Biochemist: What is the target, and where does the binder sit?

Structural biologist: The target is the regulatory protein RecX from Halorhodospira halophila. The site is a mostly helical surface near its N-terminus, where a hydrophobic patch lies among arginines and acidic residues. All structures and binding effects here are computed, not measured in experiments.

Biochemist: The target sequence is: MSEAGAASEAVRDAALRLLARREHTRRELAQKLARRGHDPGYVHPVLEALAEEGLLDEGRFAEVFVRSRVERGQGPVRIAQELRQRGVADGVIDEVLEDAEVDWLAQARAVRERRFGAGVPADRREALRQAQFLQRRGFTADQVRAAAAAADEDDERGPYG

The starting design, a 63-residue minibinder, is: MTEKEEIKKDVLEQWEIMLENGGDPEAFLKILSGFGKLSPEKKEIYEELKEELKKEVEKIKKQ

In silico complex, binder last:
């Protein structure tokens, strides 16, 4: 076996060992292989081949990632940000979040109730406090507003309504 | 330890780590099929392990 063939096999075997444990992004694999001393000239073609074979699949990584983060009570804005940080393309992120079919408003309400209790916020000050918590969890402005709305029989408070 | 024994030990360790992480046994078998593509002598070892673990996957699915 040539030296180039041996180097390619070593890179491929190392990448497959990592993928056997769990899904990875291309960026994560490239970083791990570089830290192990593998030449980028062999790494890139190997990772491309694994992607063509379906053994490296960022969509599958993102699907598992989304499920895990939903279980941890995160909202879609934070999940998308974390996926971006790991090198997943925006098109993949958008598709995976859409395909997950998560009712994000229901998720926001459940996360709020787990933290603060089942009742709606008693007043505007408490509603703001809970909204800030939900915003940090990564829910959209509309989701936060809907999930943390204060109890108020009369929705009009301005002079014109 | 022979190369064959080292490969078997490594594969079985990765299998257990995958299970501990709640991973997908079917995905593991797919990854295992990617080993040995550039090295025919190792391919036989990986195929043997794949067949052994395939039986474990079927047990899991029939639970």
């Amino acid at each position: 076996m040539s030296e180039a063939g041996a180097a390619s096999e070593a890179v491929r075997d190392a990448a497959l060992r990592l993928l056997a444990r769990r899904e990875h992004t291309r960026r994560e694999l490239a970083q791990k292989l570089a830290r192990r001393g593998h030449d980028p000239g062999y790494v890139h073609p190997v990772l491309e081949a694994l992607a063509e074979e379906g053994l490296l699949d960022e969509g599958r990584f993102a699907e598992v990632f989304v499920r895990s983060r939903v279980e941890r009570g995160q909202g879609p804005v934070r999940i998308a940000q974390e996926l971006r940080q790991r090198g997943v393309a925006d098109g993949v992120i958008d598709e995976v979040l859409e395909d997950a079919e998560v009712d994000w408003l229901a998720q926001a309400r459940a996360v709020r109730e787990r933290r603060f209790g089942a009742g709606v916020p008693a007043d505007r000050r408490e509603a703001l406090r809970q909204a800030q918590f939900l915003q940090r969890r990564g829910f959209t402005a509309d989701q936060v507003r809907a999930a943390a709305a204060a109890a108020d029989e009369d929705d009009e408070r301005g002079p014109y309504g | 330890m022979t190369e064959k024994e080292e490969i078997k030990k490594d594969v079985l360790e990765q299998w257990e780590i995958m299970l501990e992480n709640g991973g997908d046994p079917e995905a593991f078998l797919k990854i295992l099929s990617g080993f040995g593509k550039l090295s025919p002598e190792k391919k036989e070892i990986y195929e043997e392990l794949k067949e052994e673990l395939k039986k474990e996957v079927e047990k899991i699915k029939k639970q």

What does F28I/K30A do?

Structural biologist: Both positions are in the binder's second helix, where Phe28 rests on target Ala20, and Lys30 lies against target Leu55, near the like-charged Arg60. The mutant ranks far lower than the start. It has no reliable placement on the target, so contacts cannot tell us which mutation is responsible.

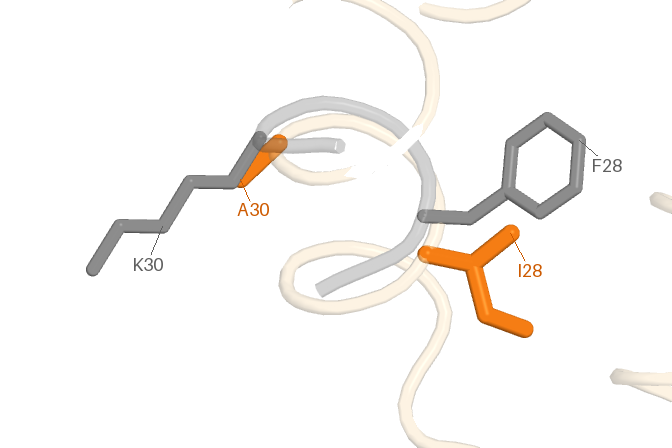
F28I/K30A, with old side chains gray and new ones orange; target residues, blue in these close-ups, are too distant to be drawn here. The close-ups each come from a single predicted structure, whose polar contacts are dashed; some don't hold up in repeat predictions, and the text doesn't count them.

Biochemist: What about I17S?

Structural biologist: Ile17, in the binder's first helix, packs against target Arg21. Computed binding goes down. Ser17 hydrogen-bonds to that arginine, but binder Gln14 stops doing so. New contacts from binder Gln14 to target Arg17 and binder Lys42 to target Asp13 apparently do not compensate. An arginine has a greasy stem as well as a charged tip, and covering it may be worth more than serine's hydrogen bond.

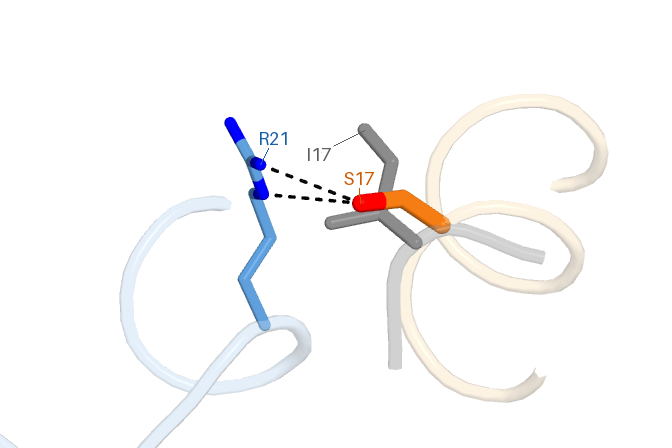
I17S beside target Arg21.

Biochemist: And F28L on its own?

Structural biologist: This replaces the ring lying on target Ala20. The mutant is much less likely to bind, by the model, and no dependable pose emerges. Leucine is also hydrophobic, so the ring's size or flat shape probably matters, either at the interface or in supporting the binder's fold.

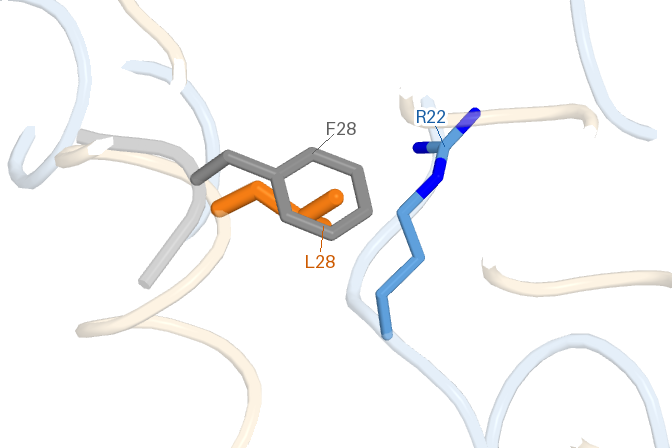
F28L with target Arg22, the old binder overlaid on the new pose.

Biochemist: How does I17W/K37W fare?

Structural biologist: Binder Ile17 touches target Arg21. Lys37, in the binder's second helix, forms a salt bridge with target Glu53 and lies against the like-charged Arg12. The mutant is predicted to bind more weakly. Trp17 still meets Arg21, and Trp37 covers target Ser8, Glu9 and Arg12. However, the salt bridge goes, as do the hydrogen bonds from binder Gln14 to target Arg21 and binder Ser39 to target Glu9. The added bulk seems not to repay those polar losses.

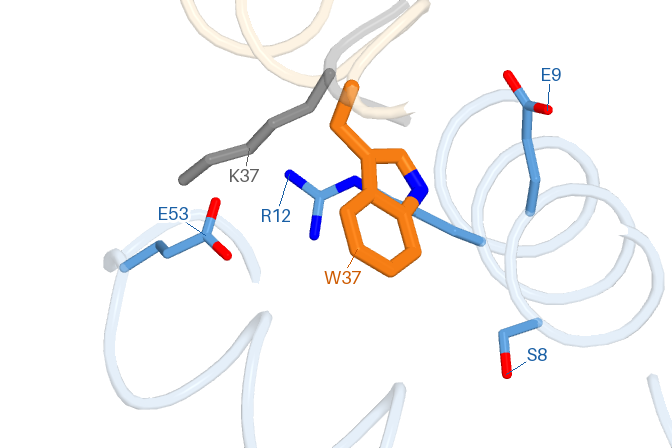
K37W with target Ser8, Glu9, Arg12 and Glu53.

Biochemist: What happens with I31L/L38K?

Structural biologist: On the binder's second helix, Ile31 sits in the patch formed by target Leu16, Leu19, Ala20 and Leu55, while Leu38 touches target Ser8, Glu9 and Arg12. The pair is predicted to be strongly deleterious, and the binder's position becomes uncertain. Altered branching in the patch or a new positive charge near target Arg12 could each contribute.

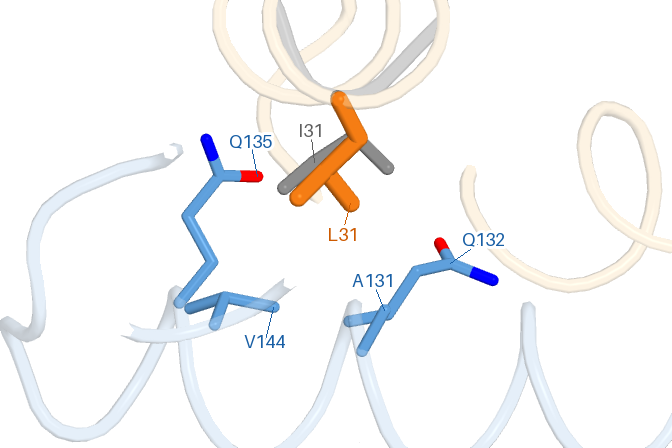
I31L with target Ala131, Gln132, Gln135 and Val144, the old binder overlaid on the new pose.

Biochemist: And F28V/K30L?

Structural biologist: These again replace the binder residues touching target Ala20 and Leu55. Computed binding drops steeply, with no trustworthy pose to inspect. Losing the ring is a plausible cause given F28L, though K30L may also play a part.

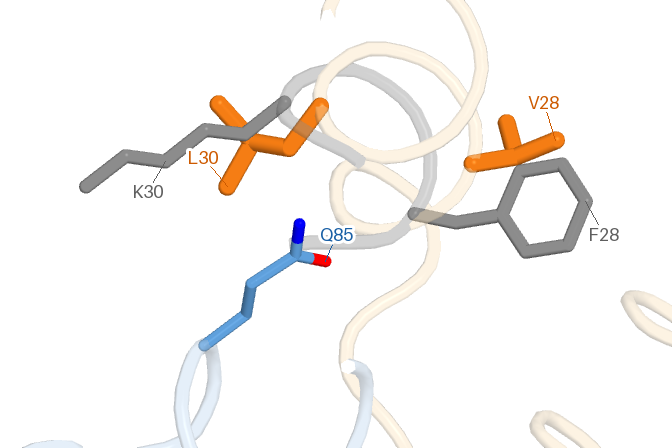
F28V/K30L with target Gln85, the old binder overlaid on the new pose.

Biochemist: What does I31F do?

Structural biologist: It changes the isoleucine in the hydrophobic patch around target Leu16. The mutant probably ranks lower, though there is some doubt. The binder adopts a different pose, with Phe31 against target Gln135, Thr140, Ala141 and Val144, and a hydrogen bond between its backbone and that of Ala141. The move suggests that the original patch accommodates the larger ring poorly.

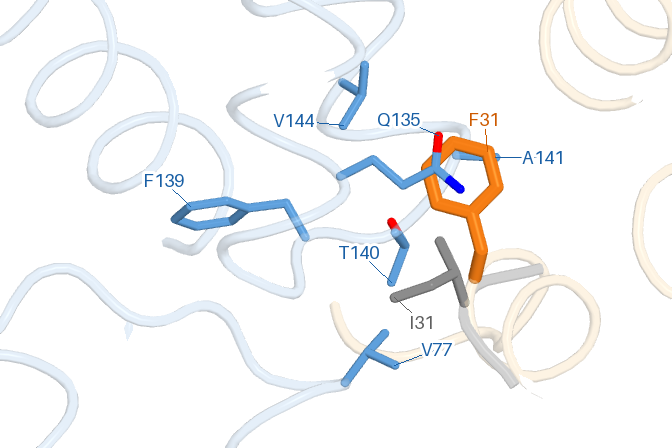
I31F with target Val77, Gln135, Phe139, Thr140, Ala141 and Val144, the old binder overlaid on the new pose.

Biochemist: How about I17M/K30L?

Structural biologist: Binder Ile17 meets target Arg21, and binder Lys30 meets target Leu55 near Arg60. This mutant ranks much lower and cannot be placed with confidence, so contacts offer no explanation. Removing a possible charge repulsion is evidently not enough in this combination.

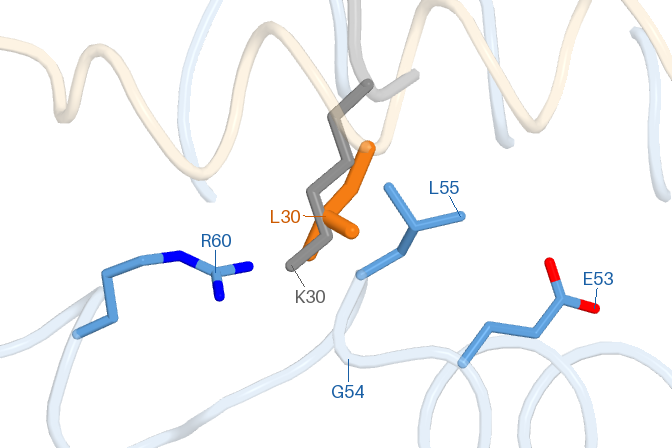
K30L with target Glu53, Gly54, Leu55 and Arg60.

Biochemist: What about S39H?

Structural biologist: Ser39, in the loop after the binder's second helix, hydrogen-bonds to target Glu9. The mutant is predicted to bind more tightly than the start and becomes the best design so far. His39 bonds to target Asp13 instead. Elsewhere, binder Asn21 bonds to the backbone of target Arg21 and touches Arg22, and the backbone of binder Gly22 bonds to target Arg67.

Binder Gly34 loses its backbone bond to target Arg12, binder Lys37 no longer sits near that arginine's charge, and binder Phe35 leaves target Asp13. Histidine's longer reach may let the whole binder settle a little differently.

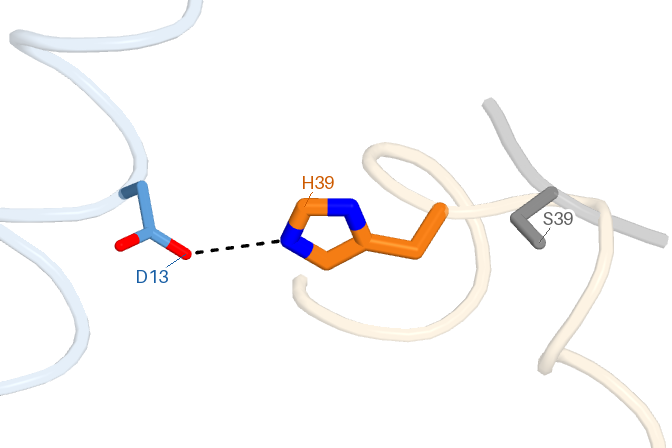
S39H with target Asp13, the old binder overlaid on the new pose.

Biochemist: With S39H carried forward, what does D24W/L38K do?

Structural biologist: Asp24, in the loop before the binder's second helix, lies against target Arg60. Binder Leu38 now touches target Glu9, Arg12 and Asp13. The mutant is far less likely to bind, by the model, and has no convincing pose. Losing an acid beside an arginine could hurt, as could placing lysine near Arg12. Both mutants containing L38K fall sharply, but neither isolates it.

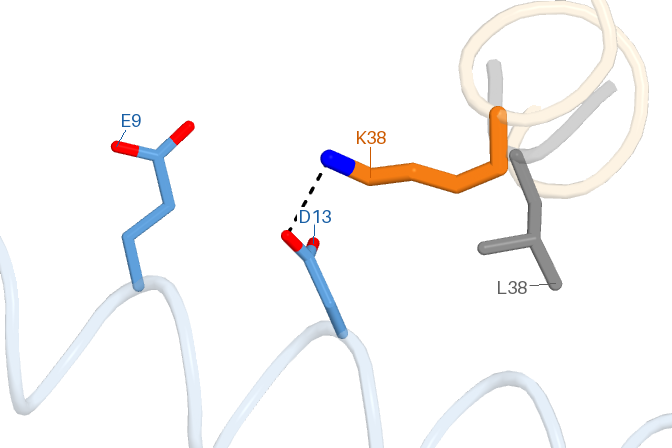
L38K with target Glu9 and Asp13, the old binder overlaid on the new pose.

Biochemist: And G34E/L38Y?

Structural biologist: Gly34, in the binder's second helix, only grazes target Leu16, while Leu38 spans target Glu9, Arg12 and Asp13. Computed binding goes down sharply. Glu34 touches Leu16 and forms a salt bridge with Arg12, and binder Asp24 gains one with target Arg60. But Tyr38 retains only Glu9, binder Ala27 leaves Arg60, and binder Gln14 and Gly22 lose their hydrogen bonds to target Arg21 and Arg67. The larger side chains may shift the binder at a cost that salt bridges cannot cover.

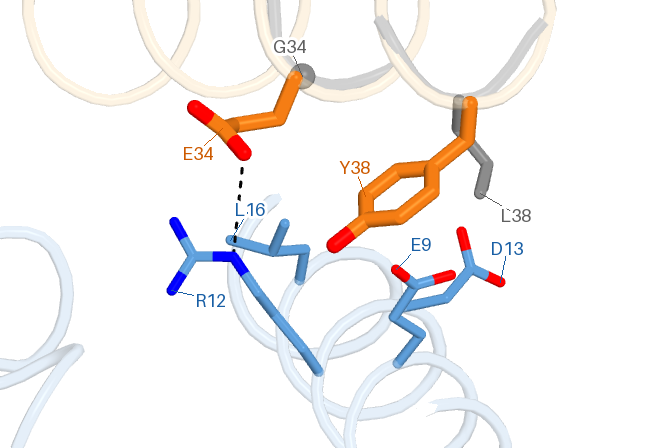
G34E/L38Y with target Glu9, Arg12, Asp13 and Leu16, the old binder overlaid on the new pose.

Biochemist: How does Q14W/F35L fare?

Structural biologist: Gln14, in the binder's first helix, hydrogen-bonds to target Arg21, and Phe35, in the second, rests on target Leu16 and Arg17. The mutant ranks higher, so both mutations join S39H in the best design so far. Trp14 lies across target Arg17, Ala20 and Arg21, while Leu35 keeps the Leu16 contact. A broad indole ring suits arginine side chains, and the smaller leucine may leave it room near Arg17, although the two effects cannot be separated.

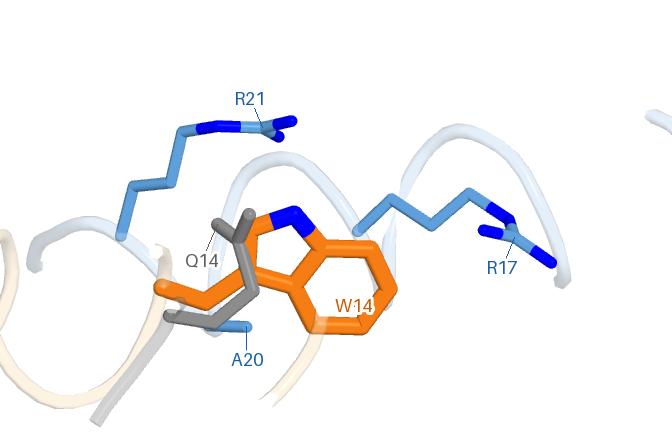
Q14W with target Arg17, Ala20 and Arg21.

Biochemist: What happens with G22Q/G34F?

Structural biologist: The binder's loop residue Gly22 bonds through its backbone to target Arg67, and Gly34 just brushes target Leu16. The pair is predicted to be deleterious. Phe34 reaches target Leu16, Glu53 and Leu55, and binder His39 adds packing against target Glu9 and Asp13. Yet Gln22 makes no lasting contact, binder Trp14 leaves target Ala20, and binder Asp24 leaves target Arg60. The loop may need glycine's flexibility, or the ring may prop the helix away.

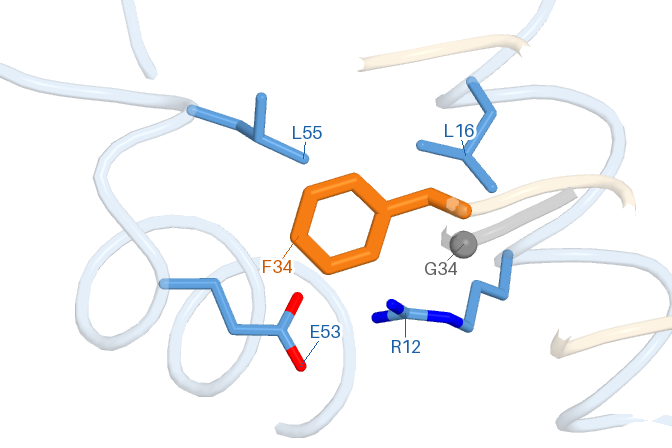
G34F with target Arg12, Leu16, Glu53 and Leu55.

Biochemist: And D10E/G34A?

Structural biologist: Asp10, in the binder's first helix, pairs with target Arg17 in the starting design but has no stable partner in the best design so far. Binder Gly34 still skims target Leu16. The pair is predicted to be beneficial, and both mutations are kept. Glu10 forms a salt bridge with Arg17, and Ala34 packs against Leu16. Glutamate's extra length probably spans the gap, while alanine may fill a small space and steady the helix. Either or both could account for the gain.

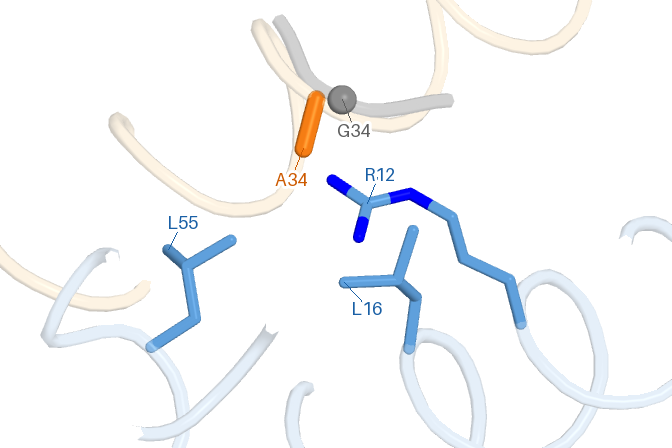
G34A with target Arg12, Leu16 and Leu55.

Biochemist: Which design is best overall?

Structural biologist: The one carrying D10E/Q14W/G34A/F35L/S39H. It ranks far higher than the start, and its interface is predicted with confidence.

Its sequence is: MTEKEEIKKEVLEWWEIMLENGGDPEAFLKILSALGKLHPEKKEIYEELKEELKKEVEKIKKQ

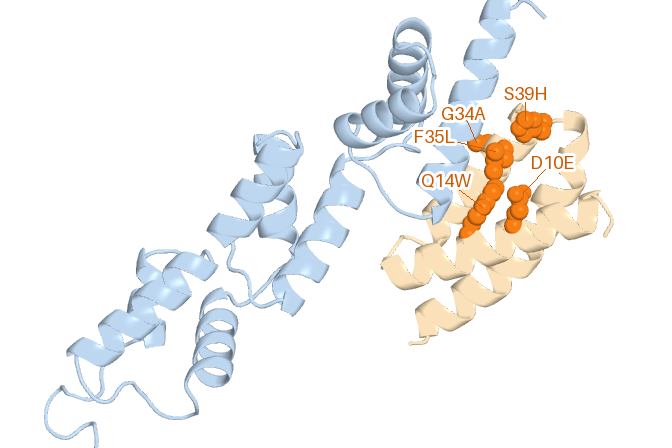
The whole final complex, with the target pale blue, the binder pale orange and side chains that differ from the start as orange spheres.

Biochemist: So what does this target want from a binder?

Structural biologist: The predictions favor a closely fitted hydrophobic center, with binder Ile31 on target Leu16, Leu19 and Ala20, aromatic Phe28 on Ala20, and the modestly sized Ala34 and Leu35 on Leu16. Alongside, they favor covering the target's arginines: binder Trp14 and Ile17 on Arg21, Leu38 on Arg12, and Asp24 and Ala27 on Arg60.

At the rim they favor polar groups that reach their partners: binder Glu10 to target Arg17, His39 to Asp13, Asn21 to the backbone of Arg21, and the Gly22 backbone to Arg67.

Single mutations in the binder argue against leucine at 28, serine at 17 and probably phenylalanine at 31. Paired mutations warn, less directly, against large side chains at 34, lysine or tyrosine at 38, and replacing Gly22, Lys30 or Lys37. Several mutants gain local contacts yet rank lower, so each change is best judged by what it does to the whole interface.